# Edits to a minibinder against bleomycin resistance protein

The target is bleomycin resistance protein from Gammaproteobacteria.

Target sequence: MNDLVPILRSFDERLATRFYIDYLGGEELFRHRFDETAPLYLGLTLCGFEIHLSEHHGDATPGSAIRLKVTNLDTLYRTLQQKSYRNARPSIIDQPWARDLPILDPFGNRIIFSEPLVPE

Starting minibinder: GRTYRYRFNVNGKDYTDLQAAAKALRKESDDDTVEIYQAIAEFENSSESTREVTVKGATVILEAN

Structure prediction before any mutation:
């Protein structure tokens, strides 16, 4: 079975974990750093997807976008509404083919949680 | 690709290391640090050779060659 793991640019371990783990509810899978001052490469799961965040310049283009197809968007939305992450107030956007919940991470990456309205 | 150089002035102190500058900025606000990271991402996606960004706790000079 083939699979896909997006690599997104990160600039800061603390802000990455506050956003992807504390706010979005992700879980850390692994981390790699040659020493305490080296760039971090962080593997995590988010809504059942494996995603990597790299502080290494060149591993990923900054300001990327990923679309994560989910089946429980309303539950995720209500969960995020109960949390306090800076002044974030994400909103569901109704499309003809899906409902989208786009969220900007601290590094300019767009994470779009998308629930299709019609089976693809 | 392009190579990048960043210079940060946070509350009058100069940094060339992004992580050190970000650590200094945390005393001011996470929002200021996020603004800088998003400006860096925007600059790296542009064709500009230099950009200056000023946030309440920092002045950042971004350069590419």
């Amino acid at each position: 079975m083939n699979d896909l793991v997006p690599i997104l640019r990160s600039f800061d371990e603390r802000l990455a974990t506050r956003f992807y783990i504390d706010y979005l509810g992700g879980e850390e899978l692994f981390r790699h750093r040659f020493d305490e001052t080296a760039p971090l490469y962080l593997g995590l799961t988010l809504c059942g997807f494996e995603i990597h965040l790299s502080e290494h310049h060149g591993d990923a283009t900054p300001g990327s976008a990923i679309r994560l197809k989910v089946t429980n968007l309303d539950t995720l939305y209500r969960t995020l509404q109960q949390k306090s992450y800076r002044n974030a107030r994400p909103s569901i956007i109704d499309q003809p083919w899906a409902r989208d919940l786009p969220i900007l991470d601290p590094f300019g990456n767009r994470i779009i949680f998308s629930e299709p309205l019609v089976p693809e | 690709g392009r190579t990048y150089r960043y210079r940060f002035n946070v509350n009058g102190k100069d940094y060339t290391d992004l992580q050190a500058a970000a650590k200094a900025l945390r005393k001011e606000s996470d929002d200021d640090t996020v603004e800088i990271y998003q400006a860096i991402a925007e600059f790296e996606n542009s064709s500009e050779s230099t950009r200056e960004v000023t946030v309440k706790g920092a002045t950042v000079i971004l350069e590419a060659n």

All structures and binding outcomes here are computed predictions, not laboratory measurements.

## Helix 2 and the preceding loop

The first mutant, D31L, replaces an aspartate in the binder's helix 2 that forms a salt bridge with target Arg86. When D31L is introduced, the predicted complex is far weaker than with the baseline (the best design so far, here the starting one). No reliable pose emerges, plausibly because leucine cannot pair with the arginine's charge.

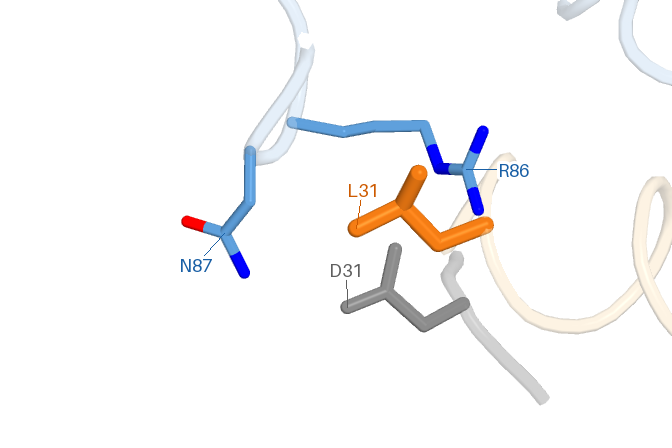
D31L overlaid on the baseline pose, with the old side chain in gray, the new one in orange, and target Arg86 and Asn87 in blue. Dashes in these pictures mark polar contacts in a single prediction; the text counts only contacts that most of the models share.

V34N changes a valine that rests against target Arg86 and Pro106. With this edit, modelled binding weakens sharply. The binder's placement becomes uncertain, which suggests that a polar amide is a poor substitute for nonpolar packing against proline.

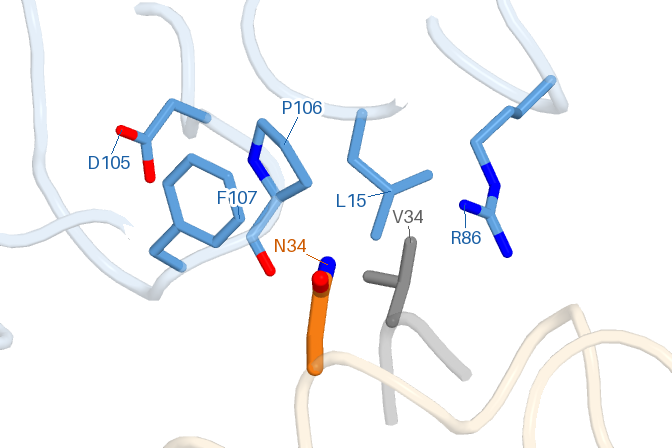
V34N with target Leu15, Arg86, Asp105, Pro106 and Phe107.

R26W replaces a loop arginine that pairs with target Asp12 and lies against the like-charged target Arg14. The variant shows essentially unchanged predicted binding and is not kept. Tryptophan contacts both residues, so its packing and the relief of repulsion may offset the lost salt bridge.

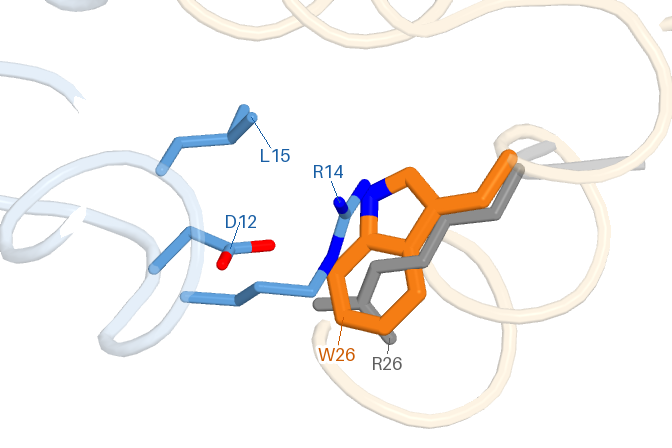
R26W with target Asp12, Arg14 and Leu15.

A41R enlarges a helix 2 alanine that only grazes target Phe11, Pro62, Gly63 and Phe107. Under this edit, computed affinity drops steeply. No dependable pose is found, and the long arginine probably lacks room so close to the target's loops.

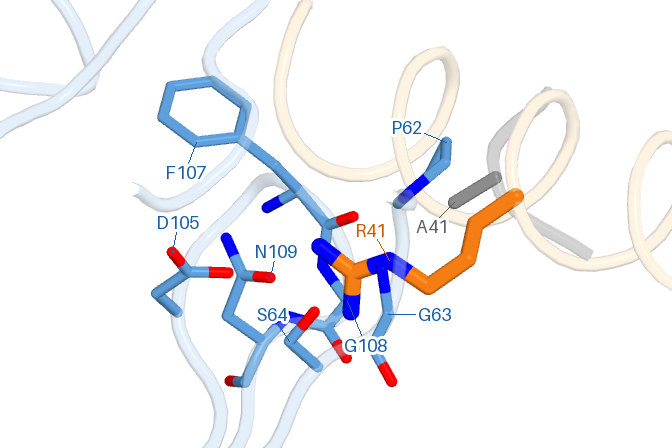
A41R overlaid on the baseline pose, near target Pro62, Gly63, Asp105 and Phe107.

D30W removes an aspartate that forms salt bridges with target Arg14 and Arg18 and touches target Leu15. When it is introduced, the modelled complex is much weaker. The binder has no clear placement, likely because a bulky neutral ring cannot replace the charge pairing.

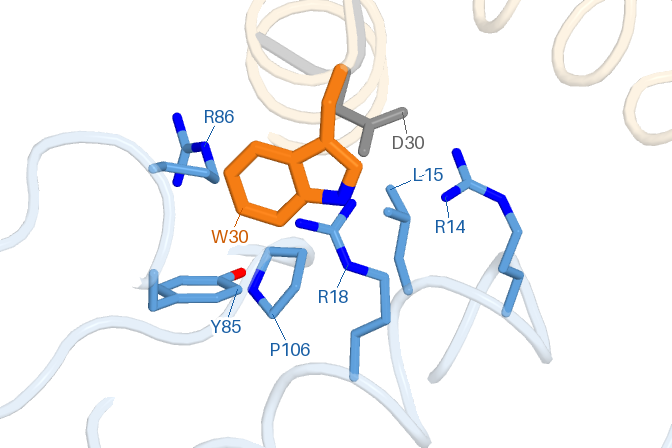
D30W overlaid on the baseline pose, near target Arg14, Leu15, Arg18 and Arg86.

V34F puts an aromatic ring in place of the valine beside target Arg86 and Pro106. With V34F, predicted binding weakens greatly. The pose is too uncertain to assign contacts, but phenylalanine may simply be too large for the site.

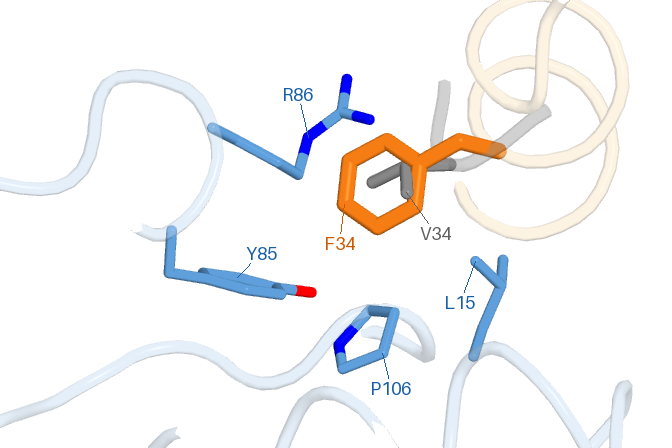
V34F with target Leu15, Tyr85, Arg86 and Pro106.

V34I adds a single carbon to the same valine, against target Arg86 and Pro106. This variant shows improved predicted binding and becomes the baseline. Isoleucine keeps both contacts and also reaches target Leu15, although binder Thr33 loses its packing there. A slightly longer branched side chain seems to fill the space without crowding it.

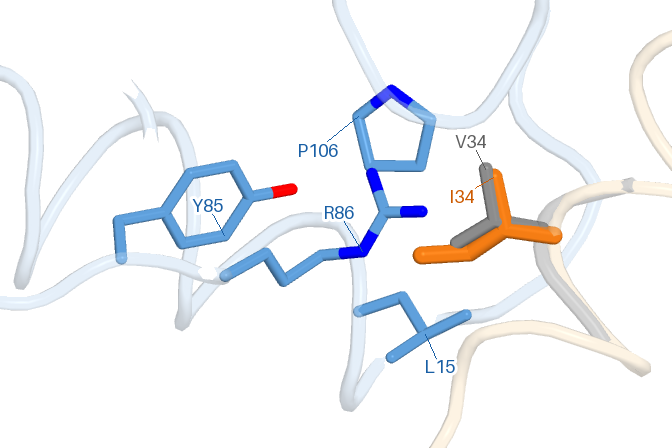
V34I with target Leu15, Tyr85, Arg86 and Pro106.

T33V swaps a hydroxyl for a methyl group on a threonine that now only brushes target Asp12 and Leu15. Under T33V, expected affinity holds steady, and the baseline stands. Valine makes the same light contacts, while binder Ala41 settles against target Phe11. The hydroxyl appears to contribute little.

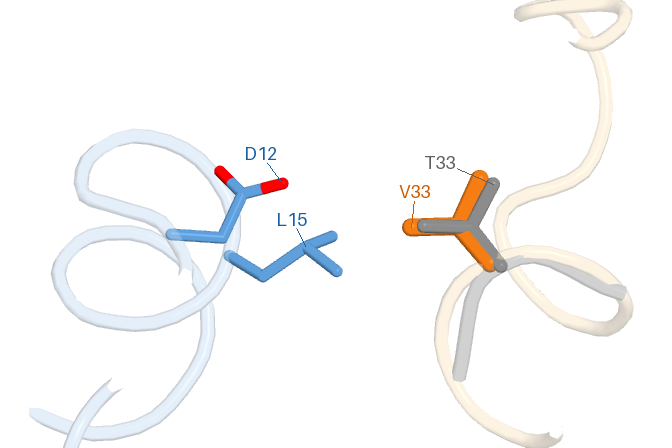
T33V with target Asp12 and Leu15.

D30W recurs on the baseline carrying Ile34, where the aspartate still engages target Arg14, Leu15 and Arg18. When tryptophan is introduced, the predicted complex is again far weaker. No reliable pose forms, so the better packing at position 34 apparently cannot make up for the lost salt bridges.

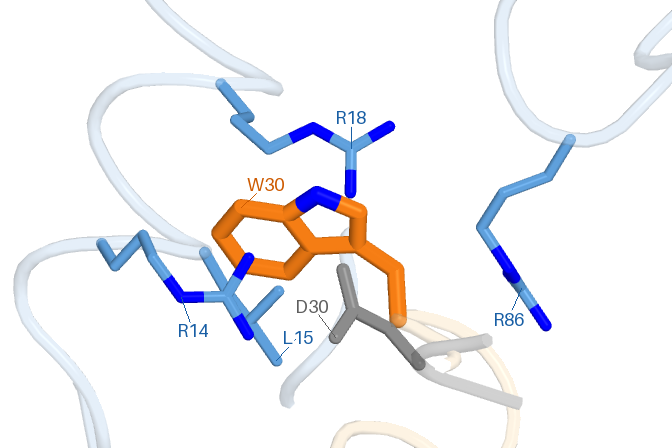
D30W overlaid on the baseline pose, near target Arg14, Leu15, Arg18 and Arg86.

## Helix 1, the outer loops and position 33

K56D reverses the charge of a binder loop lysine that has no stable contact with the target. With K56D, modelled binding improves, and the edit joins the baseline. The aspartate has no stable contact either, so the contacts do not explain the gain.

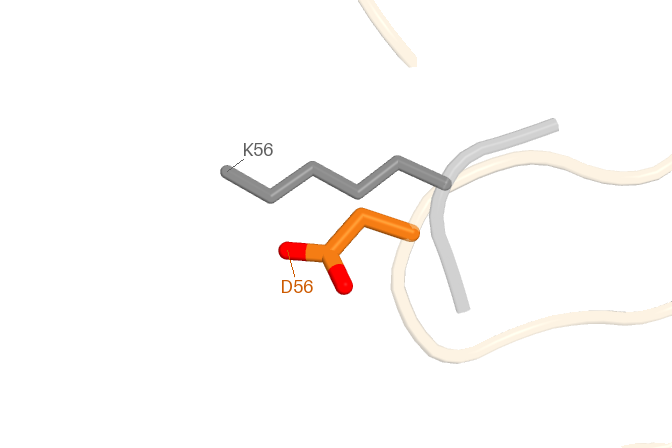
K56D, with no target residue close enough to be drawn.

L18D places a negative charge in helix 1, where the leucine leans on target Phe11. The variant shows better predicted binding and is carried forward. Binder Asp18 still touches Phe11 and adds a salt bridge to target Arg9 and a hydrogen bond to target His57. Nearby, binder Asp17 meets His57, and binder Gln19 gains contacts with Arg9 and Phe11. Binder Glu44 gives up its bridge to Arg9, and binder Arg26 no longer lies against target Arg14. The new polar network probably outweighs what is lost.

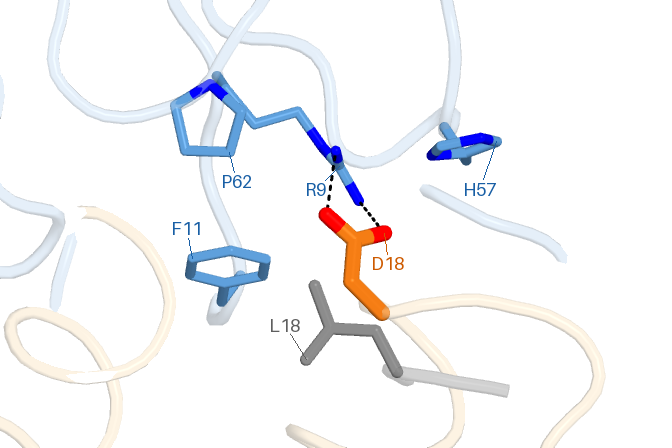
L18D with the old binder overlaid on the new pose, near target Arg9, Phe11, His57 and Pro62.

T33A shortens the helix 2 threonine, which in this baseline again sits against target Leu15. Under T33A, computed affinity falls sharply. Alanine scarcely reaches Leu15, and binder Asp17 and Asp18 lose contacts with target His57, Arg9 and Phe11, despite some new packing by binder Arg26 and Gln38. Given the earlier tolerance of valine, a branched side chain here may help keep the whole binder seated.

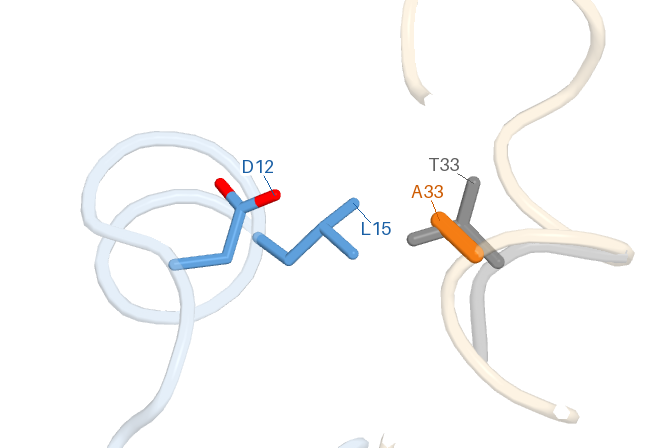
T33A with target Asp12 and Leu15.

Y6L alters a binder loop tyrosine with no persistent target contact. When it is introduced, the modelled complex is about as tight as before, and the edit is not retained. Leucine also makes no lasting contact, which likely explains the lack of effect.

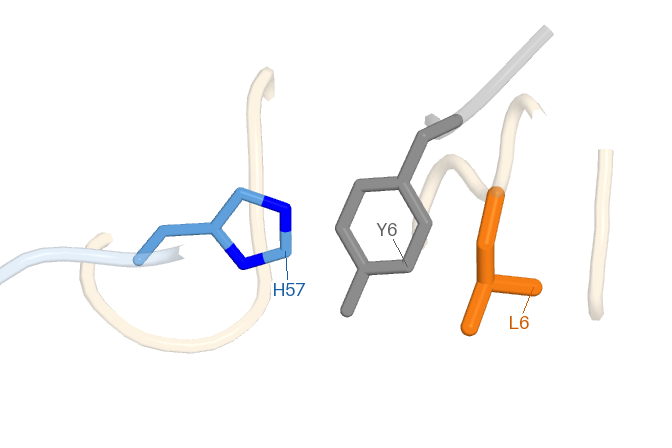
Y6L with target His57.

Q19D replaces a helix 1 glutamine that hydrogen-bonds to target Arg9 and the Phe11 backbone, and lies against target Phe11 and Glu55. With Q19D, predicted binding weakens severely. Aspartate only skims target Thr37 and Pro39, binder Asp17 and Asp18 lose contacts, and target Arg9 pairs with binder Glu44 again. The shorter side chain cannot donate a hydrogen bond, which may unseat helix 1.

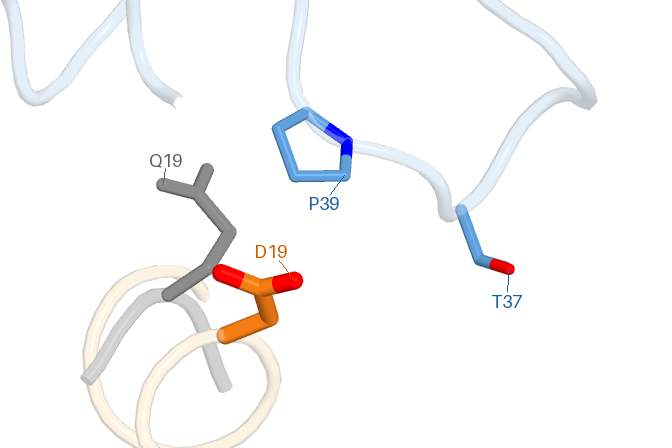
Q19D with the old binder overlaid on the new pose, near target Thr37 and Pro39.

## The two ends of helix 2

I40F exchanges an isoleucine resting on target Phe11 for an aromatic residue. The variant shows reduced predicted binding. Phenylalanine still contacts Phe11, but target His57 now packs with binder Tyr4 and Asp18 instead of Asp17, and binder Gln19 gains a hydrogen bond to target Glu55. The larger ring may shift the binder, though these contacts do not clearly account for the loss.

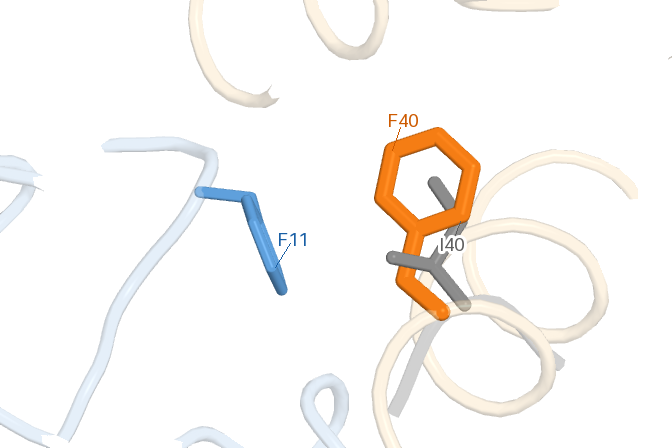
I40F with target Phe11.

A41L adds nonpolar bulk to the alanine, which now sits against target Pro62. Under A41L, expected affinity goes far down. No trustworthy pose results, as with arginine, which points to size rather than charge as the problem.

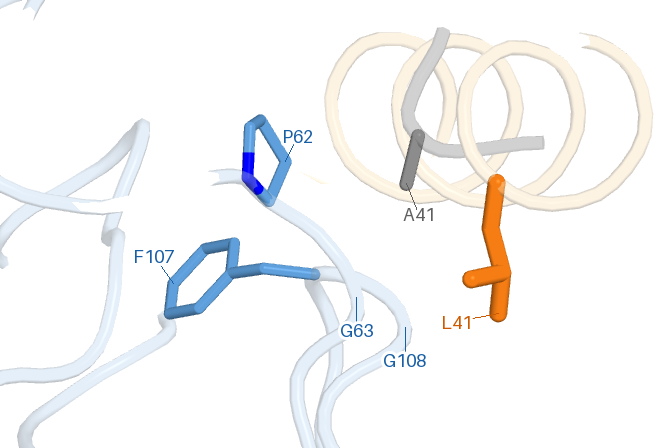
A41L overlaid on the baseline pose, near target Pro62, Gly63, Phe107 and Gly108.

D30I substitutes a branched hydrocarbon for the aspartate that bridges target Arg14 and Arg18 and touches target Leu15. When it is introduced, the predicted complex is much weaker. Isoleucine keeps only the Leu15 contact, and binder Asp18 loses target Arg9 and Phe11 as contacts rearrange elsewhere. Together with D30W, this suggests that nonpolar packing cannot stand in for the negative charge.

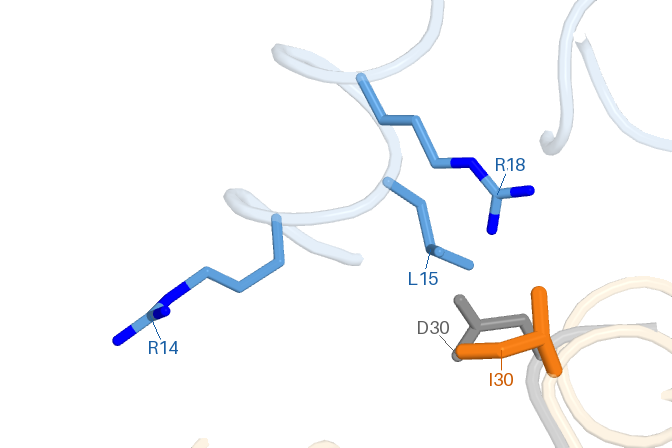
D30I with target Arg14, Leu15 and Arg18.

## The whole interface

The best design carries V34I, K56D and L18D. It is predicted to bind far better than the starting minibinder, and its interface is modelled with confidence.

Final sequence: GRTYRYRFNVNGKDYTDDQAAAKALRKESDDDTIEIYQAIAEFENSSESTREVTVDGATVILEAN

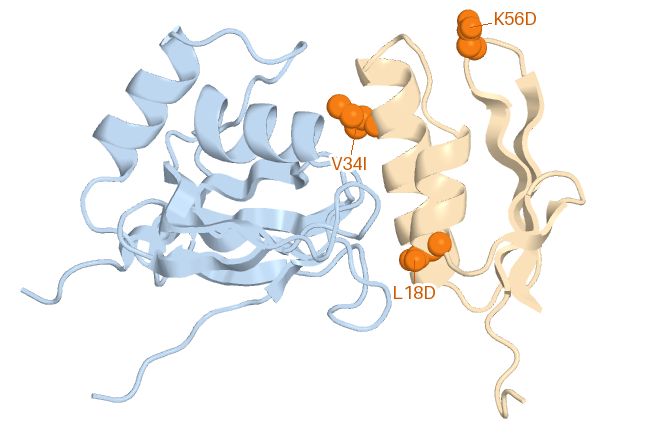
The final complex, with the target in pale blue, the binder in pale orange and the side chains that differ from the start as orange spheres.

The predictions favor a binder that offers acidic side chains to the target's arginines: binder Asp30 to target Arg14 and Arg18, binder Asp31 to target Arg86, and binder Asp18 to target Arg9. Acid does not suit every site, since binder position 19 does much better with the hydrogen-bonding amide of glutamine. Aspartate is also preferred to lysine at position 56, without an evident contact.

Between these charge pairs, the predictions favor closely sized packing against target Phe11, Leu15, Pro62 and Pro106. On the binder, that means isoleucine at 34 and 40, threonine or valine at 33, and a small alanine at 41. Binder Tyr37, Gln38 and Asn45 also make hydrogen bonds to the target, but no mutant tests them. The changes to avoid are nonpolar residues at 30 or 31, asparagine at 34, phenylalanine at 34 or 40, aspartate at 19, truncation at 33 and added bulk at 41.